Student: The target is a nucleotidyltransferase domain-containing protein from Halobacillus.

Target sequence: MIPISIIEQITIIADNFSTIDRILLFGSRAYGDHQEDSDIDLAVIAPRMQQFEWLDFSDEIEDKVETLLSIDLIKWEGAPETLQQEINNCYQIVYSRN

Starting minibinder: MSRRQRRRQRLLRLLLRRRRLKRRFRRKARPLRLELRRAYLALKAGGISKETYNRVYRRIMAEYKAAYRAYKRAVAQ

A model of the two together, with the target as the first chain:
Amino acid sequence: MIPISIIEQITIIADNFSTIDRILLFGSRAYGDHQEDSDIDLAVIAPRMQQFEWLDFSDEIEDKVETLLSIDLIKWEGAPETLQQEINNCYQIVYSRN
Amino acid sequence: MSRRQRRRQRLLRLLLRRRRLKRRFRRKARPLRLELRRAYLALKAGGISKETYNRVYRRIMAEYKAAYRAYKRAVAQ
């Protein structure tokens, strides 16, 4: 789980990147077995996103999301199939483009 | 100061140290990001070839990944 304020900040940023389809929370915070200092693990679904956009998005997340926790981003399309299956088994939707 | 307070203080100092290391990494990464963006825009505008873009891309990503690995090593210390 992550605070609503963090979800709202991520949404504001993601809306500026038209190539982002969805963002999923996974890992210990999606399972609910995390520690206070556990990372925020996010999978970004963006099949048309260029590498420079990915770096820009990553930097905006680090710059503008107000948290001391590490936010670890992965691009869904580049993740190994086993990781994709793990995420599909337990995730929470953080962002979905309308 | 209680044992619980000392644990919370140590956690806070750890998180703040990680934040400072991340800011240092971001400062180092910024020119690489901007250069990659400029190269992509030049490619799309016909100002450079795809071959030239790929050379620039590979160099920038190698430097970016090296900086990222150094940052993660520092966080682990």

Tutor: All the structures here, and every gain or loss in binding, are computed predictions that no measurement has confirmed.

Student: The first step swaps L12I, R26H and Y40K into the binder. What happens?

Tutor: Together they are predicted to be severely damaging, and no reliable complex emerges. All lie in the binder's first helix. L12 grazes the target's L68, R26 forms salt bridges with its D59 and D63, and Y40 rests against its Q50 and F52. Losing the charge pairing or the aromatic ring could matter, but the effects can't be separated.

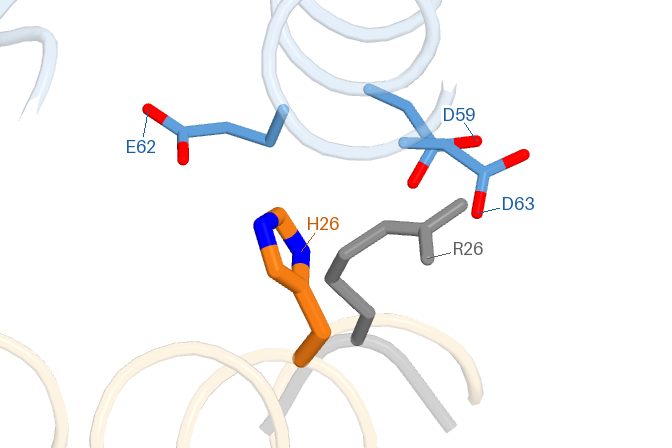
Binder swap R26H near target D59, E62 and D63, with the old side chain gray, the new one orange and target residues blue. The close-ups each come from a single predicted structure, whose polar contacts are dashed; the discussion ignores those that don't recur across predictions.

Student: What about L11K, R26P and R37S?

Tutor: These are predicted to impair binding greatly, leaving the binder's placement uncertain. In the baseline, still the starting design, L11 meets the target's E36 and D37, and R37 lies against its F52. Serine has little reach, and proline tends to disrupt a helix, so there are several suspects.

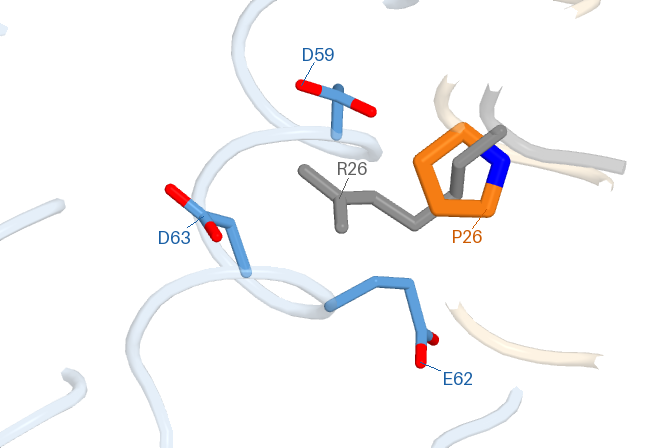
Binder swap R26P, overlaid on the baseline pose, with target D59, E62 and D63.

Student: And L15R, Y40F and Y64H?

Tutor: That combination is predicted to improve binding greatly, and it becomes the baseline. On the binder's second helix, H64 keeps tyrosine's contact with the target's L55 and adds a hydrogen bond to its D59, suiting a spot where hydrophobic and acidic side chains meet. F40 still covers the target's Q50 and F52 without a hydroxyl, while R15 only brushes its L68. The pose also shifts, bringing binder R18 against target L68 and taking binder L11 away from target E36 and D37. No single swap can claim the gain.

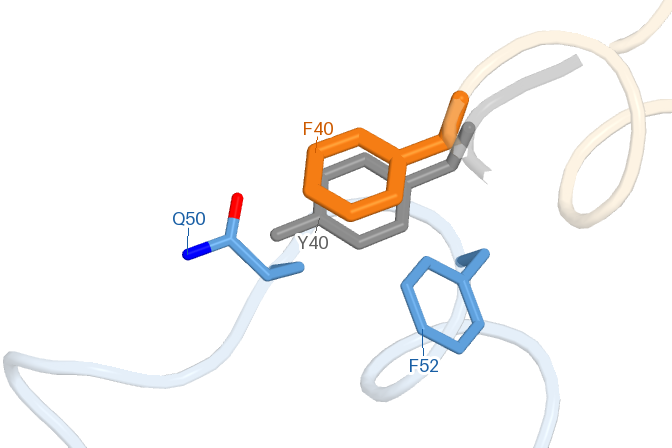
Binder swap Y40F beside target Q50 and F52.

Student: How do Y53W, H64F and Y71L fare?

Tutor: They are predicted to be highly damaging, with no trustworthy docking. In the baseline, these second-helix residues hydrogen-bond to the target: Y53 to Q51, H64 to D59 and Y71 to E62. Each swap removes the group that makes the bond, which plausibly explains their joint cost.

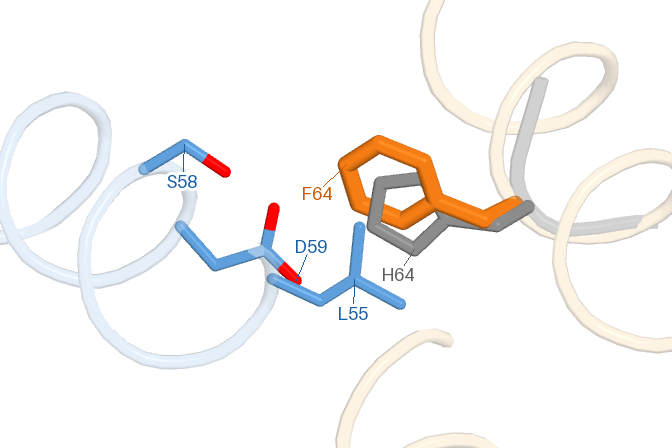
Binder swap H64F, superposed on the baseline pose, with target L55, S58 and D59.

Student: Suppose the swaps are Y57T, H64R and Y71N.

Tutor: The set is predicted to impair binding sharply. R64 stays against the target's L55 but, despite its positive charge, loses the bond to its D59. The shorter T57 and N71 no longer hold the target's Q51 and E62. The pose moves, and a new salt bridge from binder R15 to target D37 apparently cannot compensate.

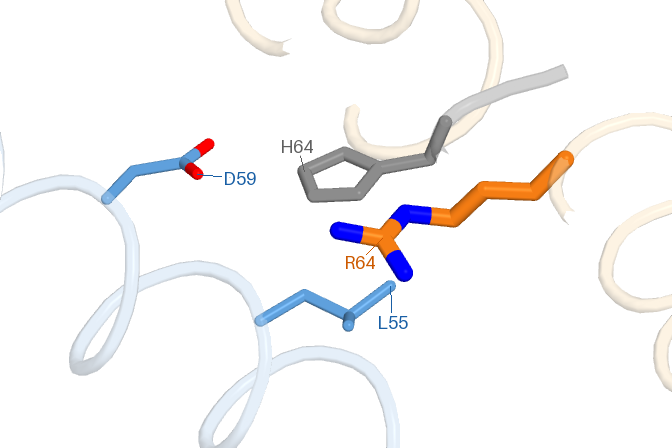
Binder swap H64R near target L55 and D59.

Student: What does R26M do alone?

Tutor: It is predicted to be very damaging, and the complex can't be modelled with confidence. In this baseline, R26 forms a salt bridge with the target's D63, which neutral methionine cannot reproduce. That may contribute here, though one swap doesn't establish that the position needs a charge.

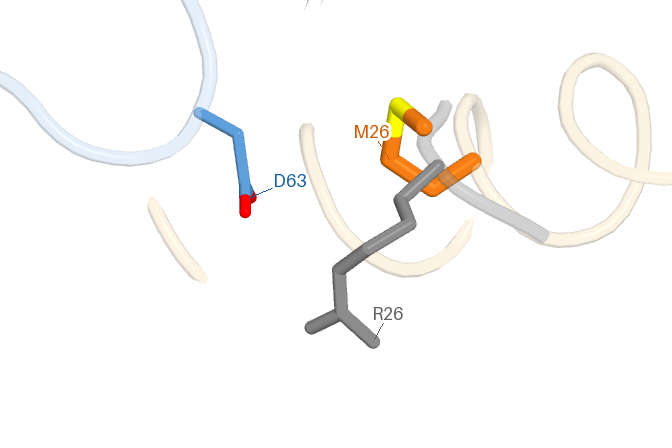
Binder swap R26M, laid over the baseline pose, with target D63.

Student: And R37E?

Tutor: This too is predicted to impair binding severely, with no dependable pose. Arginine's long side chain lies against the target's aromatic F52. Glutamate is shorter and brings a negative charge toward an acidic surface, so poorer packing and repulsion are both plausible.

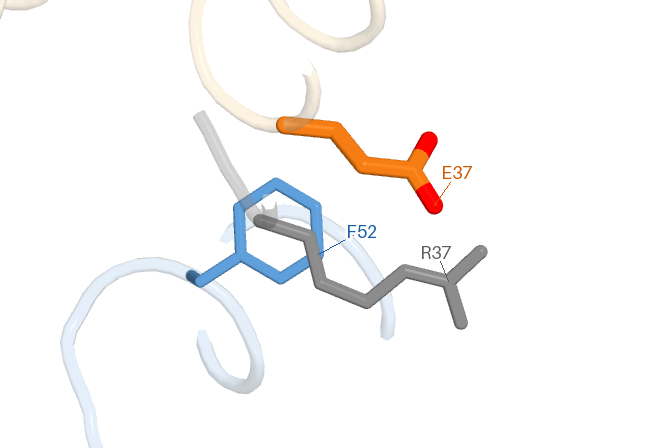
Binder swap R37E beside target F52.

Student: What comes of K22H, Y57V and Y71F?

Tutor: They are predicted to be strongly damaging. On the first helix, K22 hydrogen-bonds to the target backbone at E62 and V65, whereas H22 bonds to target D59 instead. V57 only skims the target's Q51, and F71 still touches its E62 but has no hydroxyl to bond with. Binder R18 and R26 gain salt bridges, so extra charge pairs evidently don't guarantee a better design.

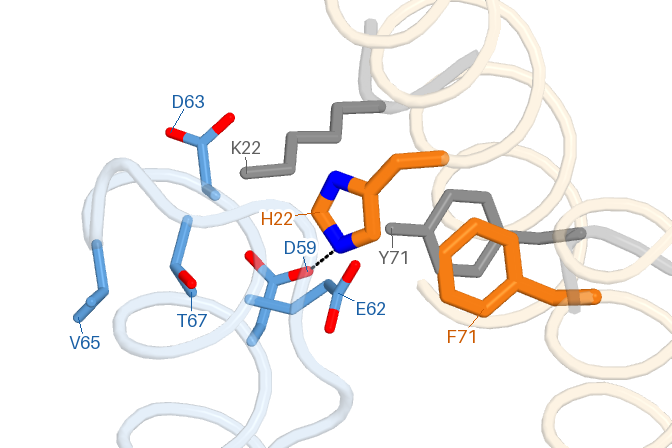
Binder swaps K22H and Y71F with target D59, E62, D63, V65 and T67.

Student: How about L14Y, F25Y and H64A?

Tutor: The trio is predicted to impair binding heavily, and no convincing arrangement appears. In the baseline, L14 hardly reaches the target's L68, and F25 leans against its D59. Alanine would give up H64's hydrogen bond and much of its contact with target L55, but either new tyrosine could also contribute.

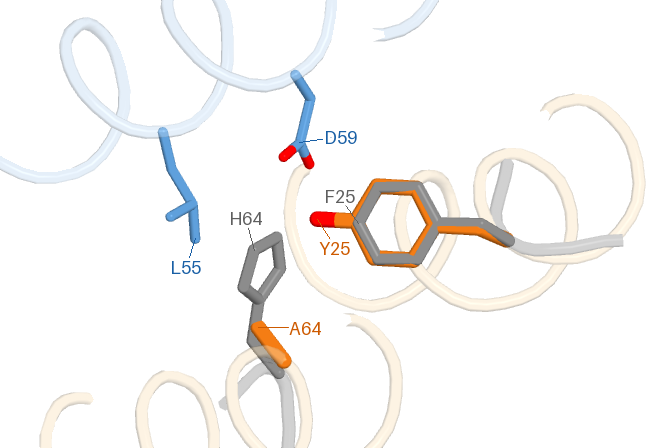
Binder swaps H64A and F25Y, placed on the baseline pose, with target L55 and D59.

Student: What if the only swap is Y57F?

Tutor: It is predicted to be severely damaging, leaving the binding mode unresolved. Y57 sits against the target's polar Q51, and phenylalanine lacks only its hydroxyl. The site may prefer a polar tip, though the contacts don't explain so large an effect.

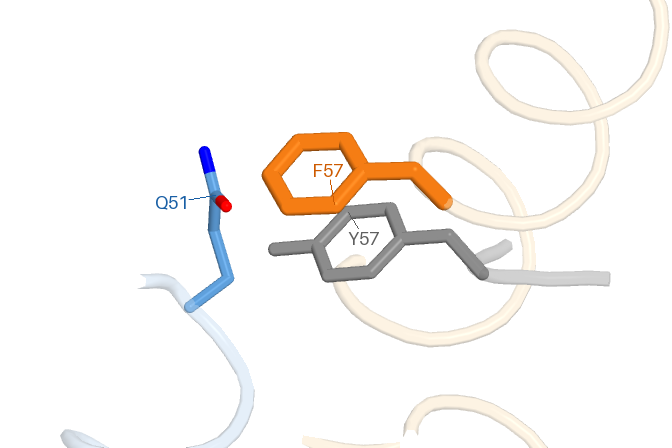
Binder swap Y57F next to target Q51.

Student: And Y57E?

Tutor: Glutamate is predicted to be advantageous and joins the baseline. It keeps the contact with the target's Q51, and binder L36 and M61 now touch that residue too. Binder R26 regains its salt bridge to target D59, while binder K22 and F25 lose some contact. Since phenylalanine fares poorly, I infer that polarity matters more here than a ring.

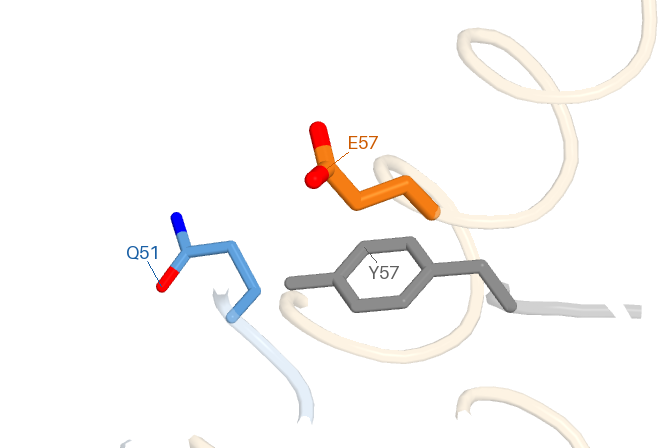
Binder swap Y57E next to target Q51.

Student: What do R26K, R37I and F40L give?

Tutor: They are predicted to impair binding greatly, with no credible pose. Lysine retains the charge that R26 offers the target's D59 and D63, but not its shape. R37 now pairs with the target's D56 as well as touching its F52, and F40 also covers that ring. Two swaps thus disturb the same patch, though the blame can't be divided.

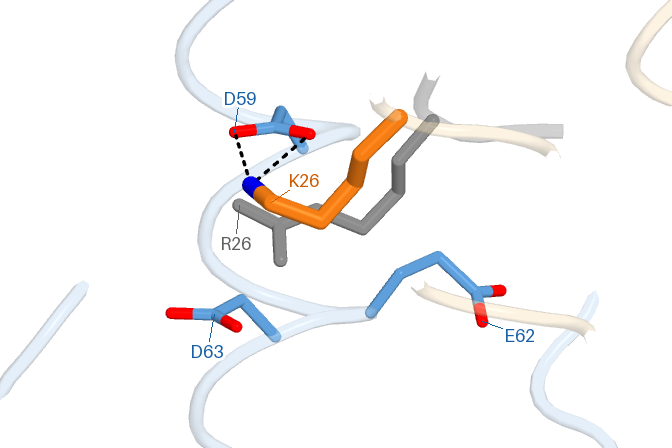
Binder swap R26K with target D59, E62 and D63.

Student: Take R15Y, E57D and Y71P.

Tutor: These are predicted to be very damaging, and the binder finds no assured position. The swaps alter R15's contact with the target's L68, shorten the side chain facing its Q51, and remove Y71's hydrogen bond to its E62. Proline may also distort the binder's second helix.

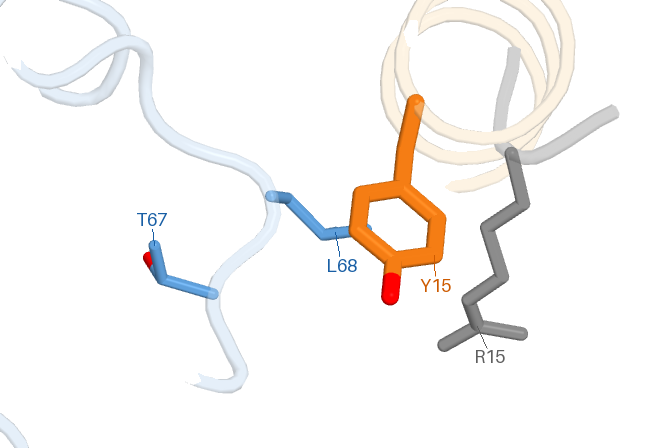
Binder swap R15Y near target T67 and L68.

Student: What about I60T?

Tutor: It is predicted to be tolerated, with essentially no change, so the baseline stands. I60, on the second helix, only grazes the target's L55, and threonine makes no lasting contact. There is probably little to lose here.

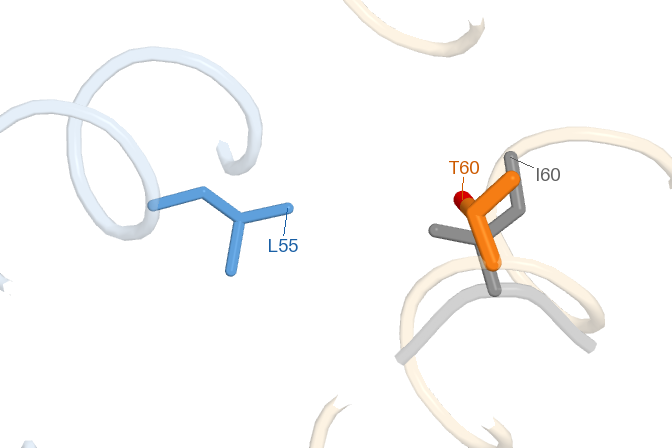
Binder swap I60T near target L55.

Student: And L36W?

Tutor: Tryptophan is predicted to impair binding substantially. Like leucine, it touches the target's Q51 and F52, but the pose shifts. Further along the first helix, R15 and R18 lose their hold on the target's L68, despite new salt bridges elsewhere. The bulky ring may be levering the binder out of place.

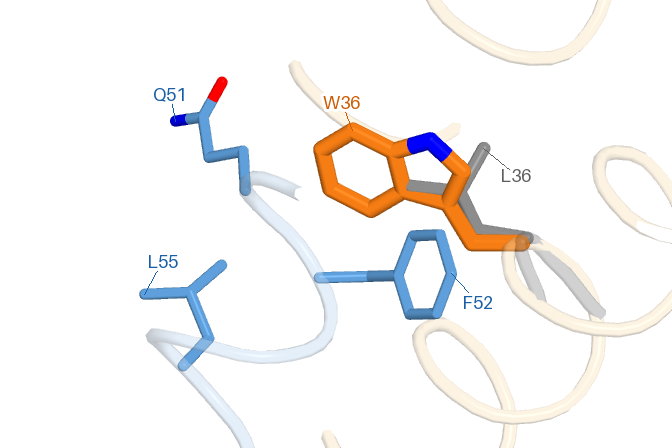
Binder swap L36W with target Q51, F52 and L55, the old binder overlaid on the new pose.

Student: How does Y68H turn out?

Tutor: It is predicted to be tolerated, about level with the baseline, and isn't carried forward. The binder's Y68 hydrogen-bonds to the target backbone at I71 and L73, while histidine just brushes target E62. Those bonds appear dispensable, for reasons the contacts don't reveal.

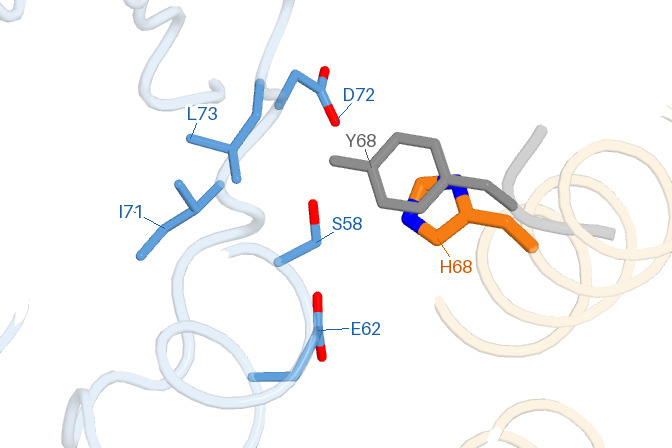
Binder swap Y68H with target S58, E62, I71, D72 and L73.

Student: What does R37I do by itself?

Tutor: It is predicted to be highly damaging, again without a reliable complex. Isoleucine is hydrophobic, but it lacks arginine's reach along the target's F52 and cannot pair with its D56. Taken with R37E, this suggests a need for length, positive charge or both.

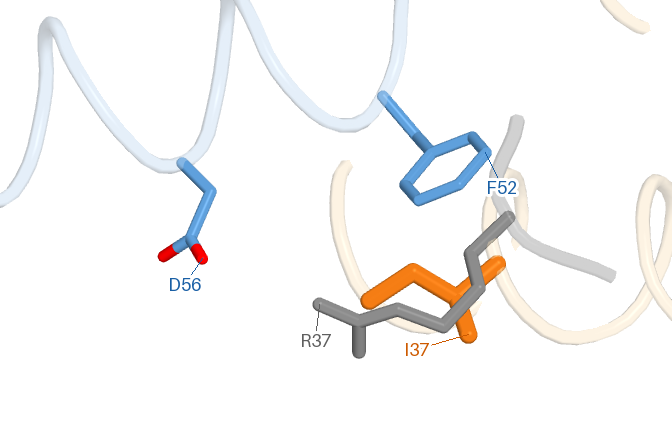
Binder swap R37I with target F52 and D56.

Student: And R26L?

Tutor: Leucine is predicted to improve binding and enters the baseline. It gives up the salt bridges to the target's D59 and D63 but still touches D63. Binder K22 moves its backbone hydrogen bond from target E62 to D63, and binder F25 returns to target D59. A compact, helix-friendly residue may let these neighbors settle. Charge is therefore not essential here, although the contacts don't explain why methionine fares so differently in an earlier baseline.

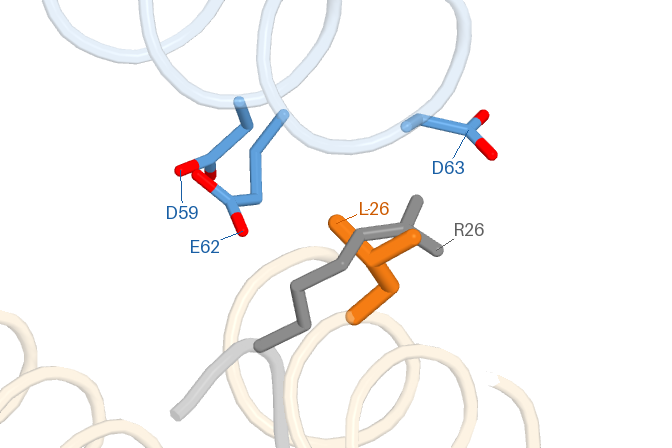
Binder swap R26L with target D59, E62 and D63.

Student: What happens with R37M, R58A and Y68L?

Tutor: Together they are predicted to impair binding markedly. M37 still meets the target's F52, binder position 58 has no persistent contact either way, and binder position 68 loses its faint touch on target E62 and I71. Binder H64 also loses its packing against target D59. Removing R37's charge would fit the earlier results, but it isn't isolated here.

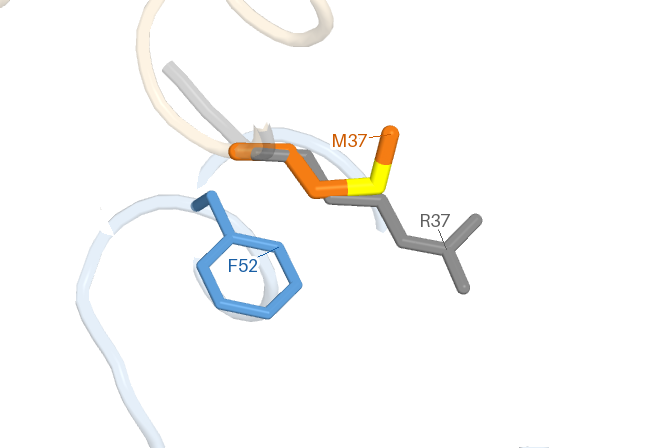
Binder swap R37M beside target F52.

Student: Which design comes out best overall?

Tutor: The one carrying L15R, R26L, Y40F, Y57E and Y64H. It is predicted to bind far better than the start, with a confidently modelled interface.

Its sequence is: MSRRQRRRQRLLRLRLRRRRLKRRFLRKARPLRLELRRAFLALKAGGISKETYNRVERRIMAEHKAAYRAYKRAVAQ

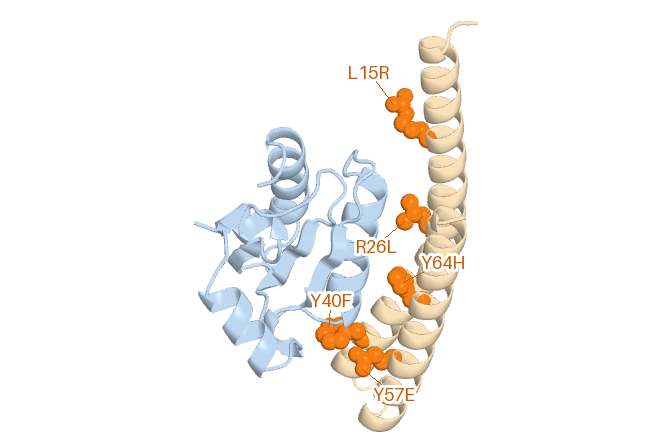
The whole final complex, with the target pale blue, the binder pale orange and side chains that differ from the start as orange spheres.

Student: So what does this target want from a binder?

Tutor: The predictions favor close coverage of its helical Q51, F52 and L55, with polar partners for the acids alongside. Around target Q51 and F52, that means a moderately sized L36, a long, positive R37 and a polar E57 on the binder, joined by F40 and M61. Binder R33 pairs with target D56 and D59, though it is never swapped. Binder H64 and Y71 hydrogen-bond to target D59 and E62, and every design replacing either fares worse, always with other swaps present.

Near target D63, the predictions favor a compact L26 beside the binder's backbone-bonding K22, while binder R15 and R18 hold the target's loop at L68. Binder positions 60 and 68 allow some freedom. They disfavor tryptophan at binder position 36, glutamate or isoleucine at 37, phenylalanine at 57 and methionine at 26, and probably proline within either helix. Even on this acidic surface, added salt bridges do not reliably improve predicted binding.